Fitting a minibinder to the helical face of a bacterial HPt domain

A helical surface that mixes greasy and charged side chains poses an awkward chemical problem. A binder has to cover valines, leucines and low-lying alanines while also accommodating the acids and lysines beside them, whose charges are costly to pull away from water. The target here, a bacterial HPt domain-containing protein, presents just such a surface.

The target sequence: MLEKAEQVLAGLSDSYLDWVQEDLKNISAAFEELKAGKGDQTKILGDIFRISHDVKGQGGSFGYNLMTAVGNELCRMLEKLPSPIGPAHVEAIGVHVDSMKLIIAQKMKGDAGQAGAAILAGLQKVSAKLTT

The starting design, a 77-residue minibinder: HMSEGERERERERDREIFERLLNRLIFFILVFSADPNEPVTEEELDIFNILYNEAASLGFKSDRLDEAKRRIEFLSQ

Here is the predicted structure of the unmutated complex.
């Protein structure tokens, strides 16, 4: 029973990589729209928040705790941003999106050790610098 | 099993992601220091070096990554 459950969870971890690709595609596209200055900034930021929230909610269930932490950090930062945002805020969002892409590209399961801690600490420094 | 071409494209994609991440972190160190003339903190340098070394251990090297490393080390003096 326990060994079977562990095998199912391992299989779900591999499925997460397939599932999250659509979210990464969509958040990347939203970020490029934000960078280009096209469209409604408030709507685009809302889309980025929604996708980040979905990534946050699912990462832990699939054994990607670092992805959950990054998704949470992006959600928390987005809630604190001014309206409208400036170029530094756009770059801050980009760092979080790049971190998510790296986690999936390198299959950084769990908390991912020292590299994962560095990613999360870096994002926290970026967010802190933007919120005085 | 992935073909040789597929593995090469995957490595190039990963290299680009590492390059962007590191360049953005340097951007924030430069822009969000209280003064452009302030040195990079030891903590900020440690964060960069951990990520740079991870990229190198995976075989990702580029002139852009090496330039980023030189810039942050210069700014940490």
């Amino acid at each position: 029973m326990l060994e079977k459950a562990e095998q199912v969870l391992a299989g779900l971890s591999d499925s997460y990589l397939d599932w999250v690709q659509e979210d990464l595609k969509n958040i990347s596209a939203a970020f490029e729209e934000l960078k280009a200055g096209k469209g409604d900034q408030t709507k685009i930021l809302g889309d980025i928040f929604r996708i980040s929230h979905d990534v946050k909610g699912q990462g832990g269930s699939f054994g990607y705790n670092l992805m959950t932490a990054v998704g949470n950090e992006l959600c928390r930062m987005l809630e604190k941003l001014p309206s409208p945002i400036g170029p530094a805020h756009v770059e801050a969002i980009g760092v979080h999106v790049d971190s998510m892409k790296l986690i999936i590209a390198q299959k950084m399961k769990g908390d991912a050790g020292q590299a994962g801690a560095a990613i999360l600490a870096g994002l926290q420094k970026v967010s802190a610098k933007l919120t005085t | 099993h992935m073909s040789e071409g597929e593995r090469e494209r995957e490595r190039e994609r990963d290299r680009e992601i590492f390059e962007r991440l590191l360049n953005r972190l340097i951007f924030f160190i430069l822009v969000f220091s209280a003064d452009p003339n302030e040195p990079v903190t030891e903590e900020e340098l440690d964060i960069f070096n951990i990520l740079y070394n991870e990229a190198a251990s995976l075989g990702f090297k580029s002139d852009r990554l090496d330039e980023a490393k030189r810039r942050i080390e210069f700014l940490s003096q």

The binder meets the target with its first two helices. Each trial makes a substitution in the best design so far, called the reference, and is compared with it. Every structure and binding outcome here comes from prediction, and none from measurement.

Owing to K61→P, the predicted complex weakens greatly. The binder's K61 sits in a loop and has no consistent contact with the target, yet with proline there the model cannot place the binder reliably. The contacts do not explain this. Proline restricts the backbone and lacks an amide hydrogen, so it may disturb the binder's own fold.

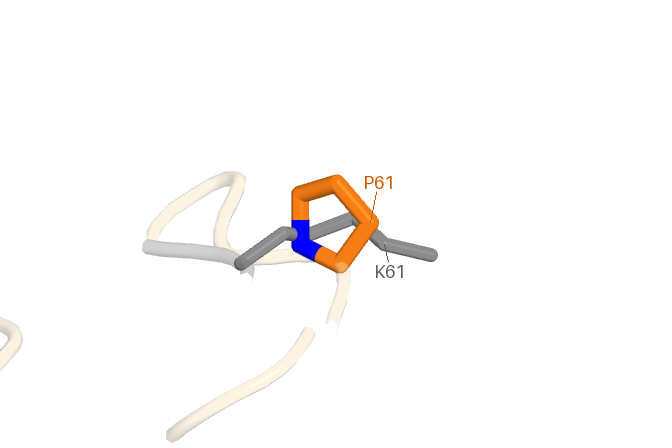
K61→P, with no target residue near enough to draw; in the close-ups the old side chain is gray, the new one orange and target residues blue. The close-ups each come from a single predicted structure, whose polar contacts are dashed; a bond that most other predictions lack is treated as absent in the text.

After F60→Y, modelled binding moves neither up nor down. Both rings only graze the target's Q106 from this loop position, so the added hydroxyl seems to have little to do. Elsewhere, the binder's F28 picks up the target's A88, while its L21 loses the target's D98. The reference keeps phenylalanine.

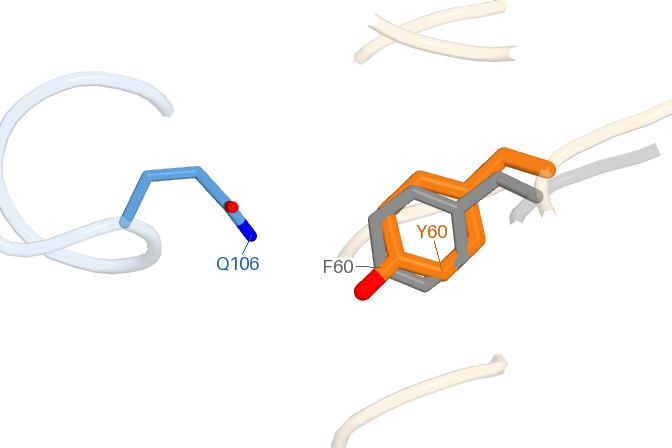
F60→Y beside the target's Q106.

In the prediction, F28→L appears to compromise binding severely. The binder's F28, on the first helix, rests against the target's E91, A92, V95 and V126, and the leucine variant has no dependable docked structure. Leucine is also hydrophobic, but it probably lacks the breadth to span this patch as a flat ring does.

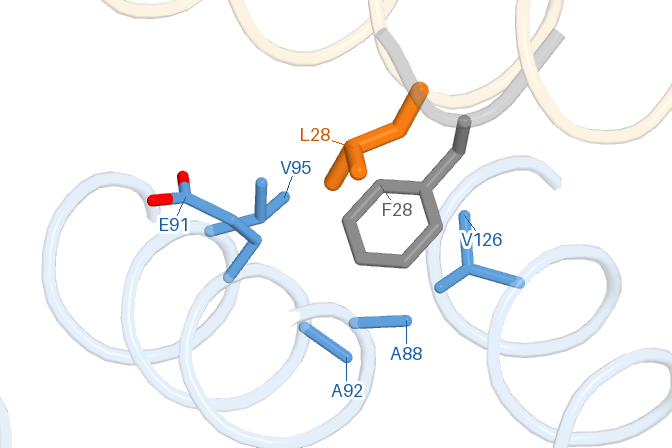
F28→L with the target's A88, E91, A92, V95 and V126.

The binder bearing I50→H is predicted to hold the target far less well than the reference. On the second helix, I50 lies against the target's Q114 and A118. With histidine, the binder's placement becomes uncertain. A polar ring is plausibly a poor match for the small, nonpolar surface of an alanine.

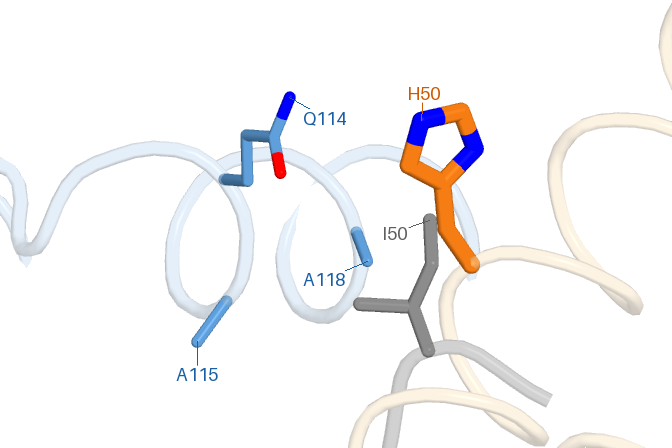
I50→H with the target's Q114, A115 and A118.

For F32→L, the computed verdict is a loss. The binder's F32, on the first helix, touches the target's A88, K129 and L130 and makes a backbone hydrogen bond with K129. Leucine leaves the model unsure how the proteins fit together. A backbone bond needs no particular side chain, so the missing aromatic surface is the likelier cause.

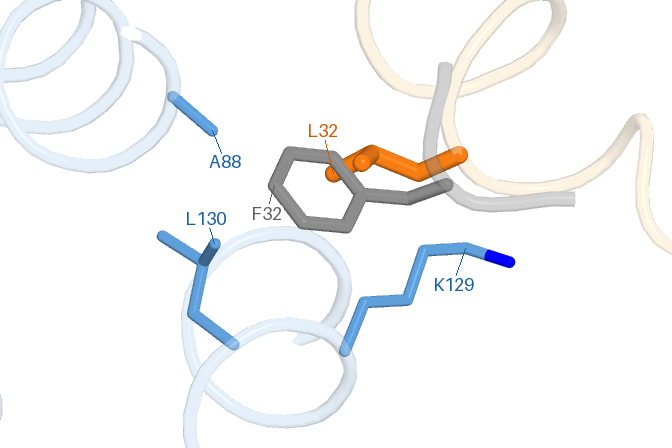
F32→L with the target's A88, K129 and L130.

With F32→R, predicted affinity worsens sharply, and again no trustworthy complex emerges. Arginine gives up the ring and would also bring a positive charge toward the target's K129 and the nonpolar L130. That may be why it fares worse than leucine, which at least keeps the position greasy.

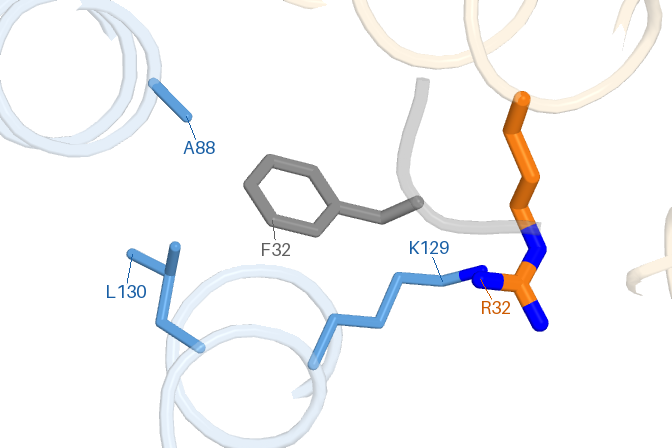
F32→R, laid onto the earlier design's pose, with the target's A88, K129 and L130.

L58→F greatly weakens the modelled complex. The binder's L58, on the second helix, only brushes the target's Q106, but the phenylalanine variant fails to settle into a credible position. So faint a contact hardly explains the drop. The larger ring may crowd the binder's own helices or the edge of the interface.

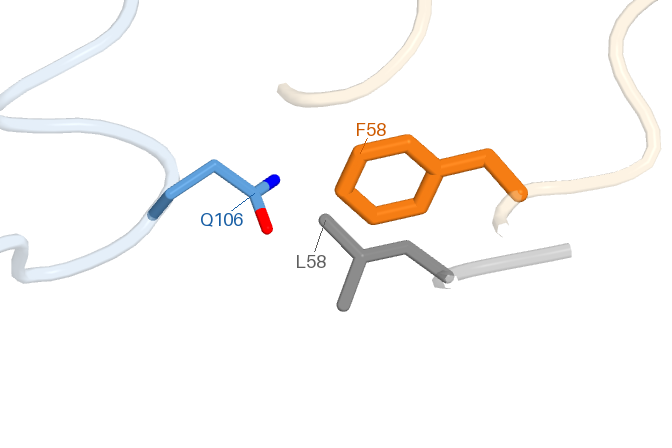
L58→F, laid onto the earlier design's pose, near the target's Q106.

Following E54→V, computed binding stays level with the reference. Glutamate and valine both lean on the target's A115 from the binder's second helix. The contact seems to need only some hydrocarbon, which either side chain supplies, and the charge appears dispensable. With nothing gained, E54 stays.

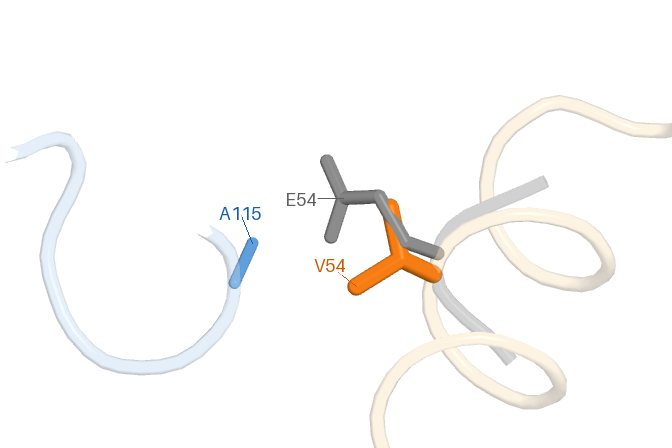
E54→V against the target's A115.

L25→V appears to compromise binding in the model. On the binder's first helix, L25 lightly touches the target's V95 and V126, whereas the shorter valine reaches only V95. The binder's R24 also loses its contact with the target's F31. Valine may leave a gap here, and it is less comfortable in a helix than leucine.

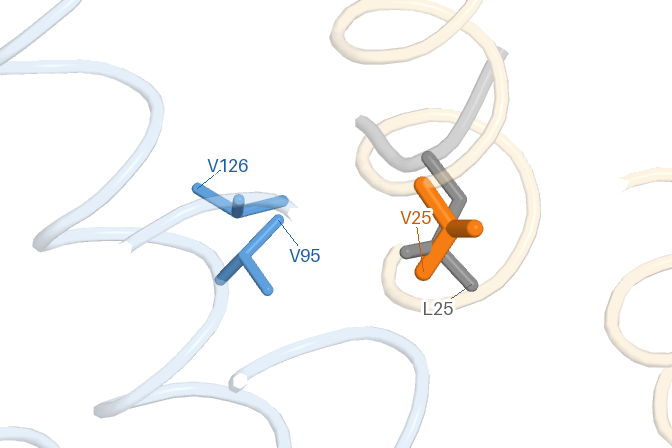
L25→V with the target's V95 and V126.

The binder carrying L25→N is expected to stick far worse than the reference, and the model finds no convincing way to dock it. Asparagine would put a polar amide near the target's V95 and V126, neither of whose side chains can hydrogen-bond to it. Together, the two variants suggest that this position needs both reach and nonpolar character.

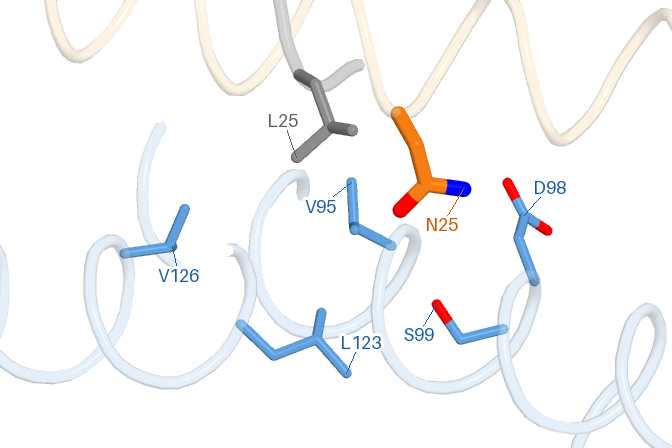
L25→N with the target's V95, D98, S99, L123 and V126.

R24→E comes out as a predicted loss. From the first helix, the binder's R24 forms salt bridges with the target's E91 and D98 and lies along F31, G94 and V95, though it also comes close to the like-charged K35. With glutamate, the bound arrangement is in doubt. An acid facing those acids probably repels them, although a charge reversal cannot show whether arginine itself is needed.

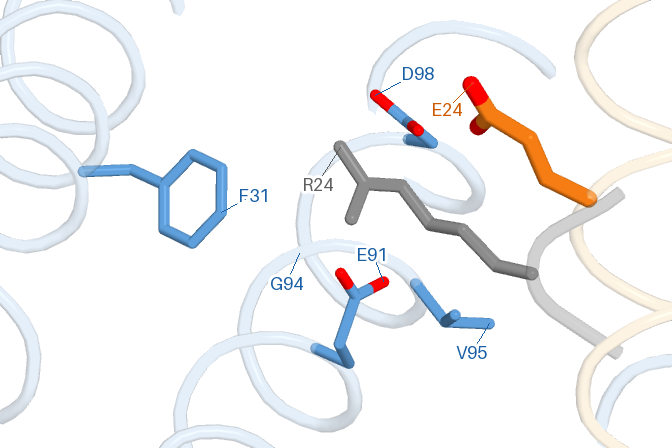
R24→E with the target's F31, E91, G94, V95 and D98.

On making I50→L, expected affinity falls steeply. The isoleucine's fit against the target's Q114 and A118 gives way to a complex the model cannot pin down. Leucine has the same atoms and branches one carbon farther from the backbone, so shape seems to matter here beyond size or greasiness.

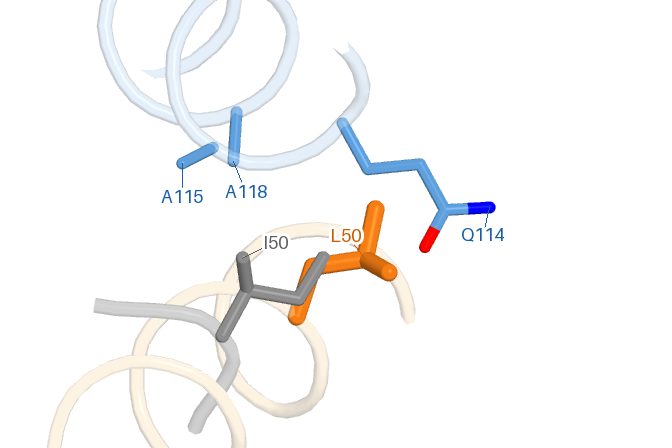
I50→L with the target's Q114, A115 and A118.

With I50→M, the predicted complex becomes much weaker and its geometry unreliable. Methionine is nonpolar and flexible, but it is unbranched. It may fail to supply the compact bulk near the backbone that isoleucine sets against the target's A118.

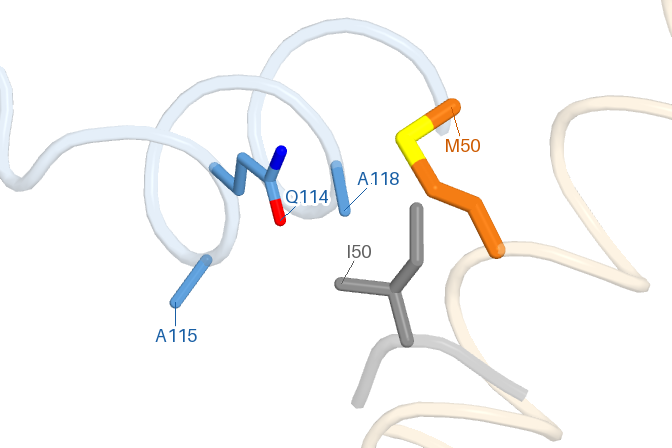
I50→M with the target's Q114, A115 and A118.

After I50→S, modelled binding drops a long way, again without a well-defined complex. Small, polar serine would leave much of the contact with the target's Q114 and A118 unfilled. Histidine, leucine, methionine and serine differ widely, but all lack isoleucine's branch at the first side-chain carbon, which points to a close fit of shape.

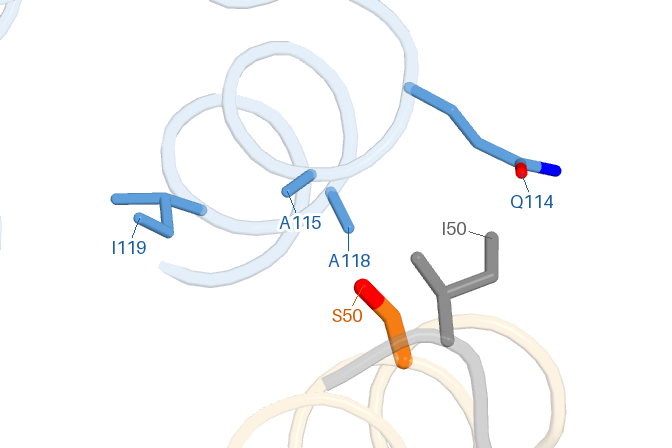
I50→S, laid onto the earlier design's pose, with the target's Q114, A115, A118 and I119.

According to the prediction, I47→V badly compromises binding. The binder's I47, a helical turn from I50, lies over the target's A121 and G122, and the valine variant cannot be placed with any certainty. Only one methylene is removed, but alanine and glycine offer so little side chain that the binder probably has to provide all the reach.

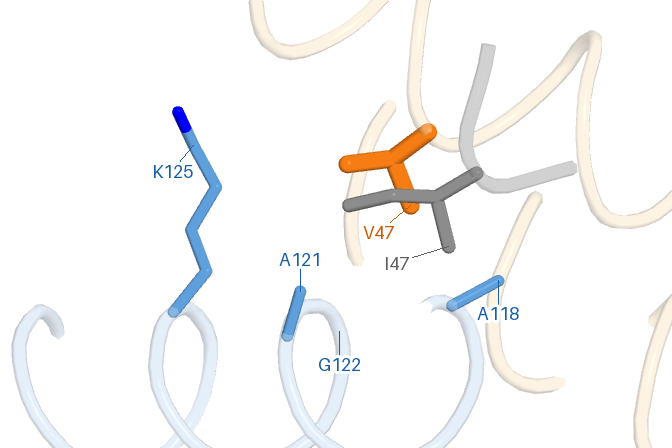
I47→V with the target's A118, A121, G122 and K125.

The binder bearing R20→L is predicted to grip the target far better than the reference. On the first helix, R20 touches the target's D98 and forms a salt bridge with it, but sits close to the positive K101. Leucine instead nestles against K101 and L102. Removing the repulsion and covering nonpolar surface, including the lysine's hydrocarbon stem, plausibly outweighs the lost bridge.

The binder also shifts on the target. Its I17 moves from the target's K101 and L102 to A105 and Q106, its R24 gains a hydrogen bond to S99, and its D14 loses one to Q106. Some of the gain may come from this reseating. The R20→L design becomes the reference.

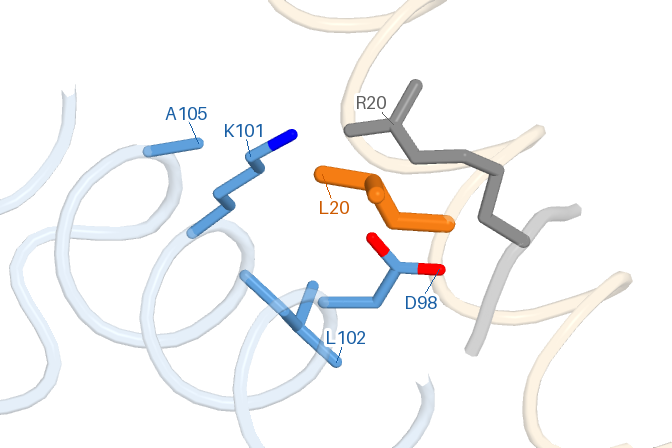
R20→L, with the old binder laid onto the new pose, among the target's D98, K101, L102 and A105.

For E4→P, the computed verdict is neutral. Neither residue makes a lasting contact with the target. Proline usually disrupts helices, but this position is near the very start of the first one, where it is often tolerated. The substitution is not carried forward.

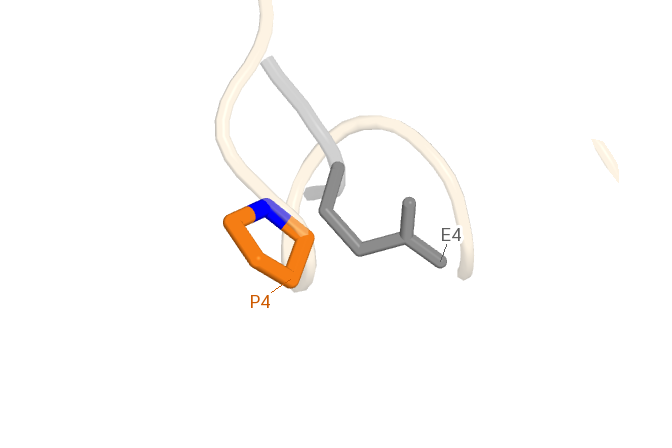
E4→P, with no target residue close enough to draw.

With R24→I, predicted affinity improves greatly. In the reference, the binder's R24 touches the target's V95 and hydrogen-bonds to its backbone, forms a salt bridge with D98 and makes a hydrogen bond to S99. Isoleucine gives up those polar bonds and fits against V95, D98 and S99. Meanwhile the binder's N23 gains a hydrogen bond to the target's D98, its I17 regains L102, and its F27 reaches A92.

A compact nonpolar side chain may fill this spot without the cost of stripping water from a charge, while N23 gives D98 a polar partner. This suggests that the earlier trouble with glutamate lay more in the acid introduced than in the arginine removed, although that trial predates the shift. R24→I joins R20→L in the reference.

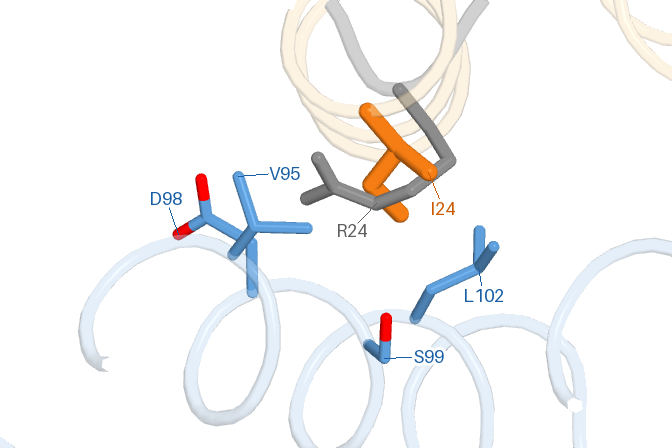
R24→I with the target's V95, D98, S99 and L102.

After E43→A, the modelled complex holds about as well as before. The binder's E43, on the second helix, touches the target's K125 and forms a salt bridge with it, while alanine makes no regular contact. The neighboring E44 also pairs with K125 in the reference, which may make E43 redundant. The reference is unchanged.

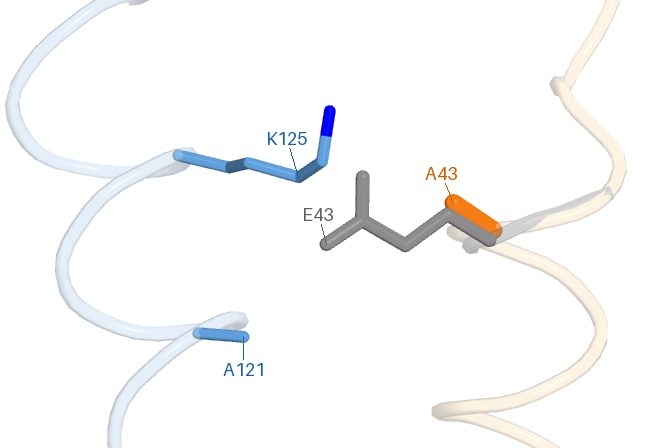
E43→A with the target's A121 and K125.

The best design overall carries R20→L and R24→I. It is predicted to bind far better than the starting design, and the model is confident of its interface.

The final sequence: HMSEGERERERERDREIFELLLNILIFFILVFSADPNEPVTEEELDIFNILYNEAASLGFKSDRLDEAKRRIEFLSQ

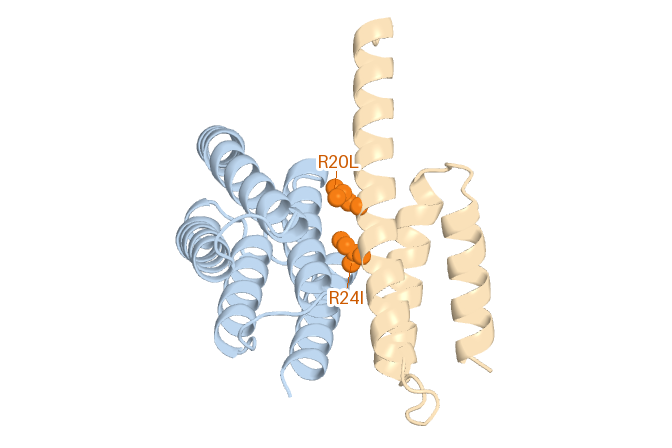
The whole final complex, with the target in pale blue, the binder in pale orange and the side chains that differ from the start as orange spheres.

Against this target, the predictions favor a continuous nonpolar stripe along the binder's first helix. The binder's I17, L20 and L21 gather around the target's L102, and I24 covers V95, D98 and S99. At positions 20 and 24, these aliphatic side chains do better than arginine despite its salt bridges, with N23 supplying a hydrogen bond to the target's D98. Farther along, the binder's F27, F28, V31 and F32 surround the target's V126. The predictions favor keeping the rings at 28 and 32 and leucine at 25, though those positions were tested before the binder shifted.

On the second helix, also probed before the shift, they favor isoleucine at 47 and 50, over the low surface around the target's A118 and A121, where even close chemical relatives fare badly. The edges seem more forgiving. The binder's E38, E43 and E44 pair with the target's K129 or K125, but E43 can be spared, position 54 accepts valine and position 60 accepts tyrosine.

The things to avoid, by these predictions, are like charges facing the target's D98 or K101, polar or undersized side chains in the nonpolar patches, a bulky ring at binder position 58, and proline in the loop at 61.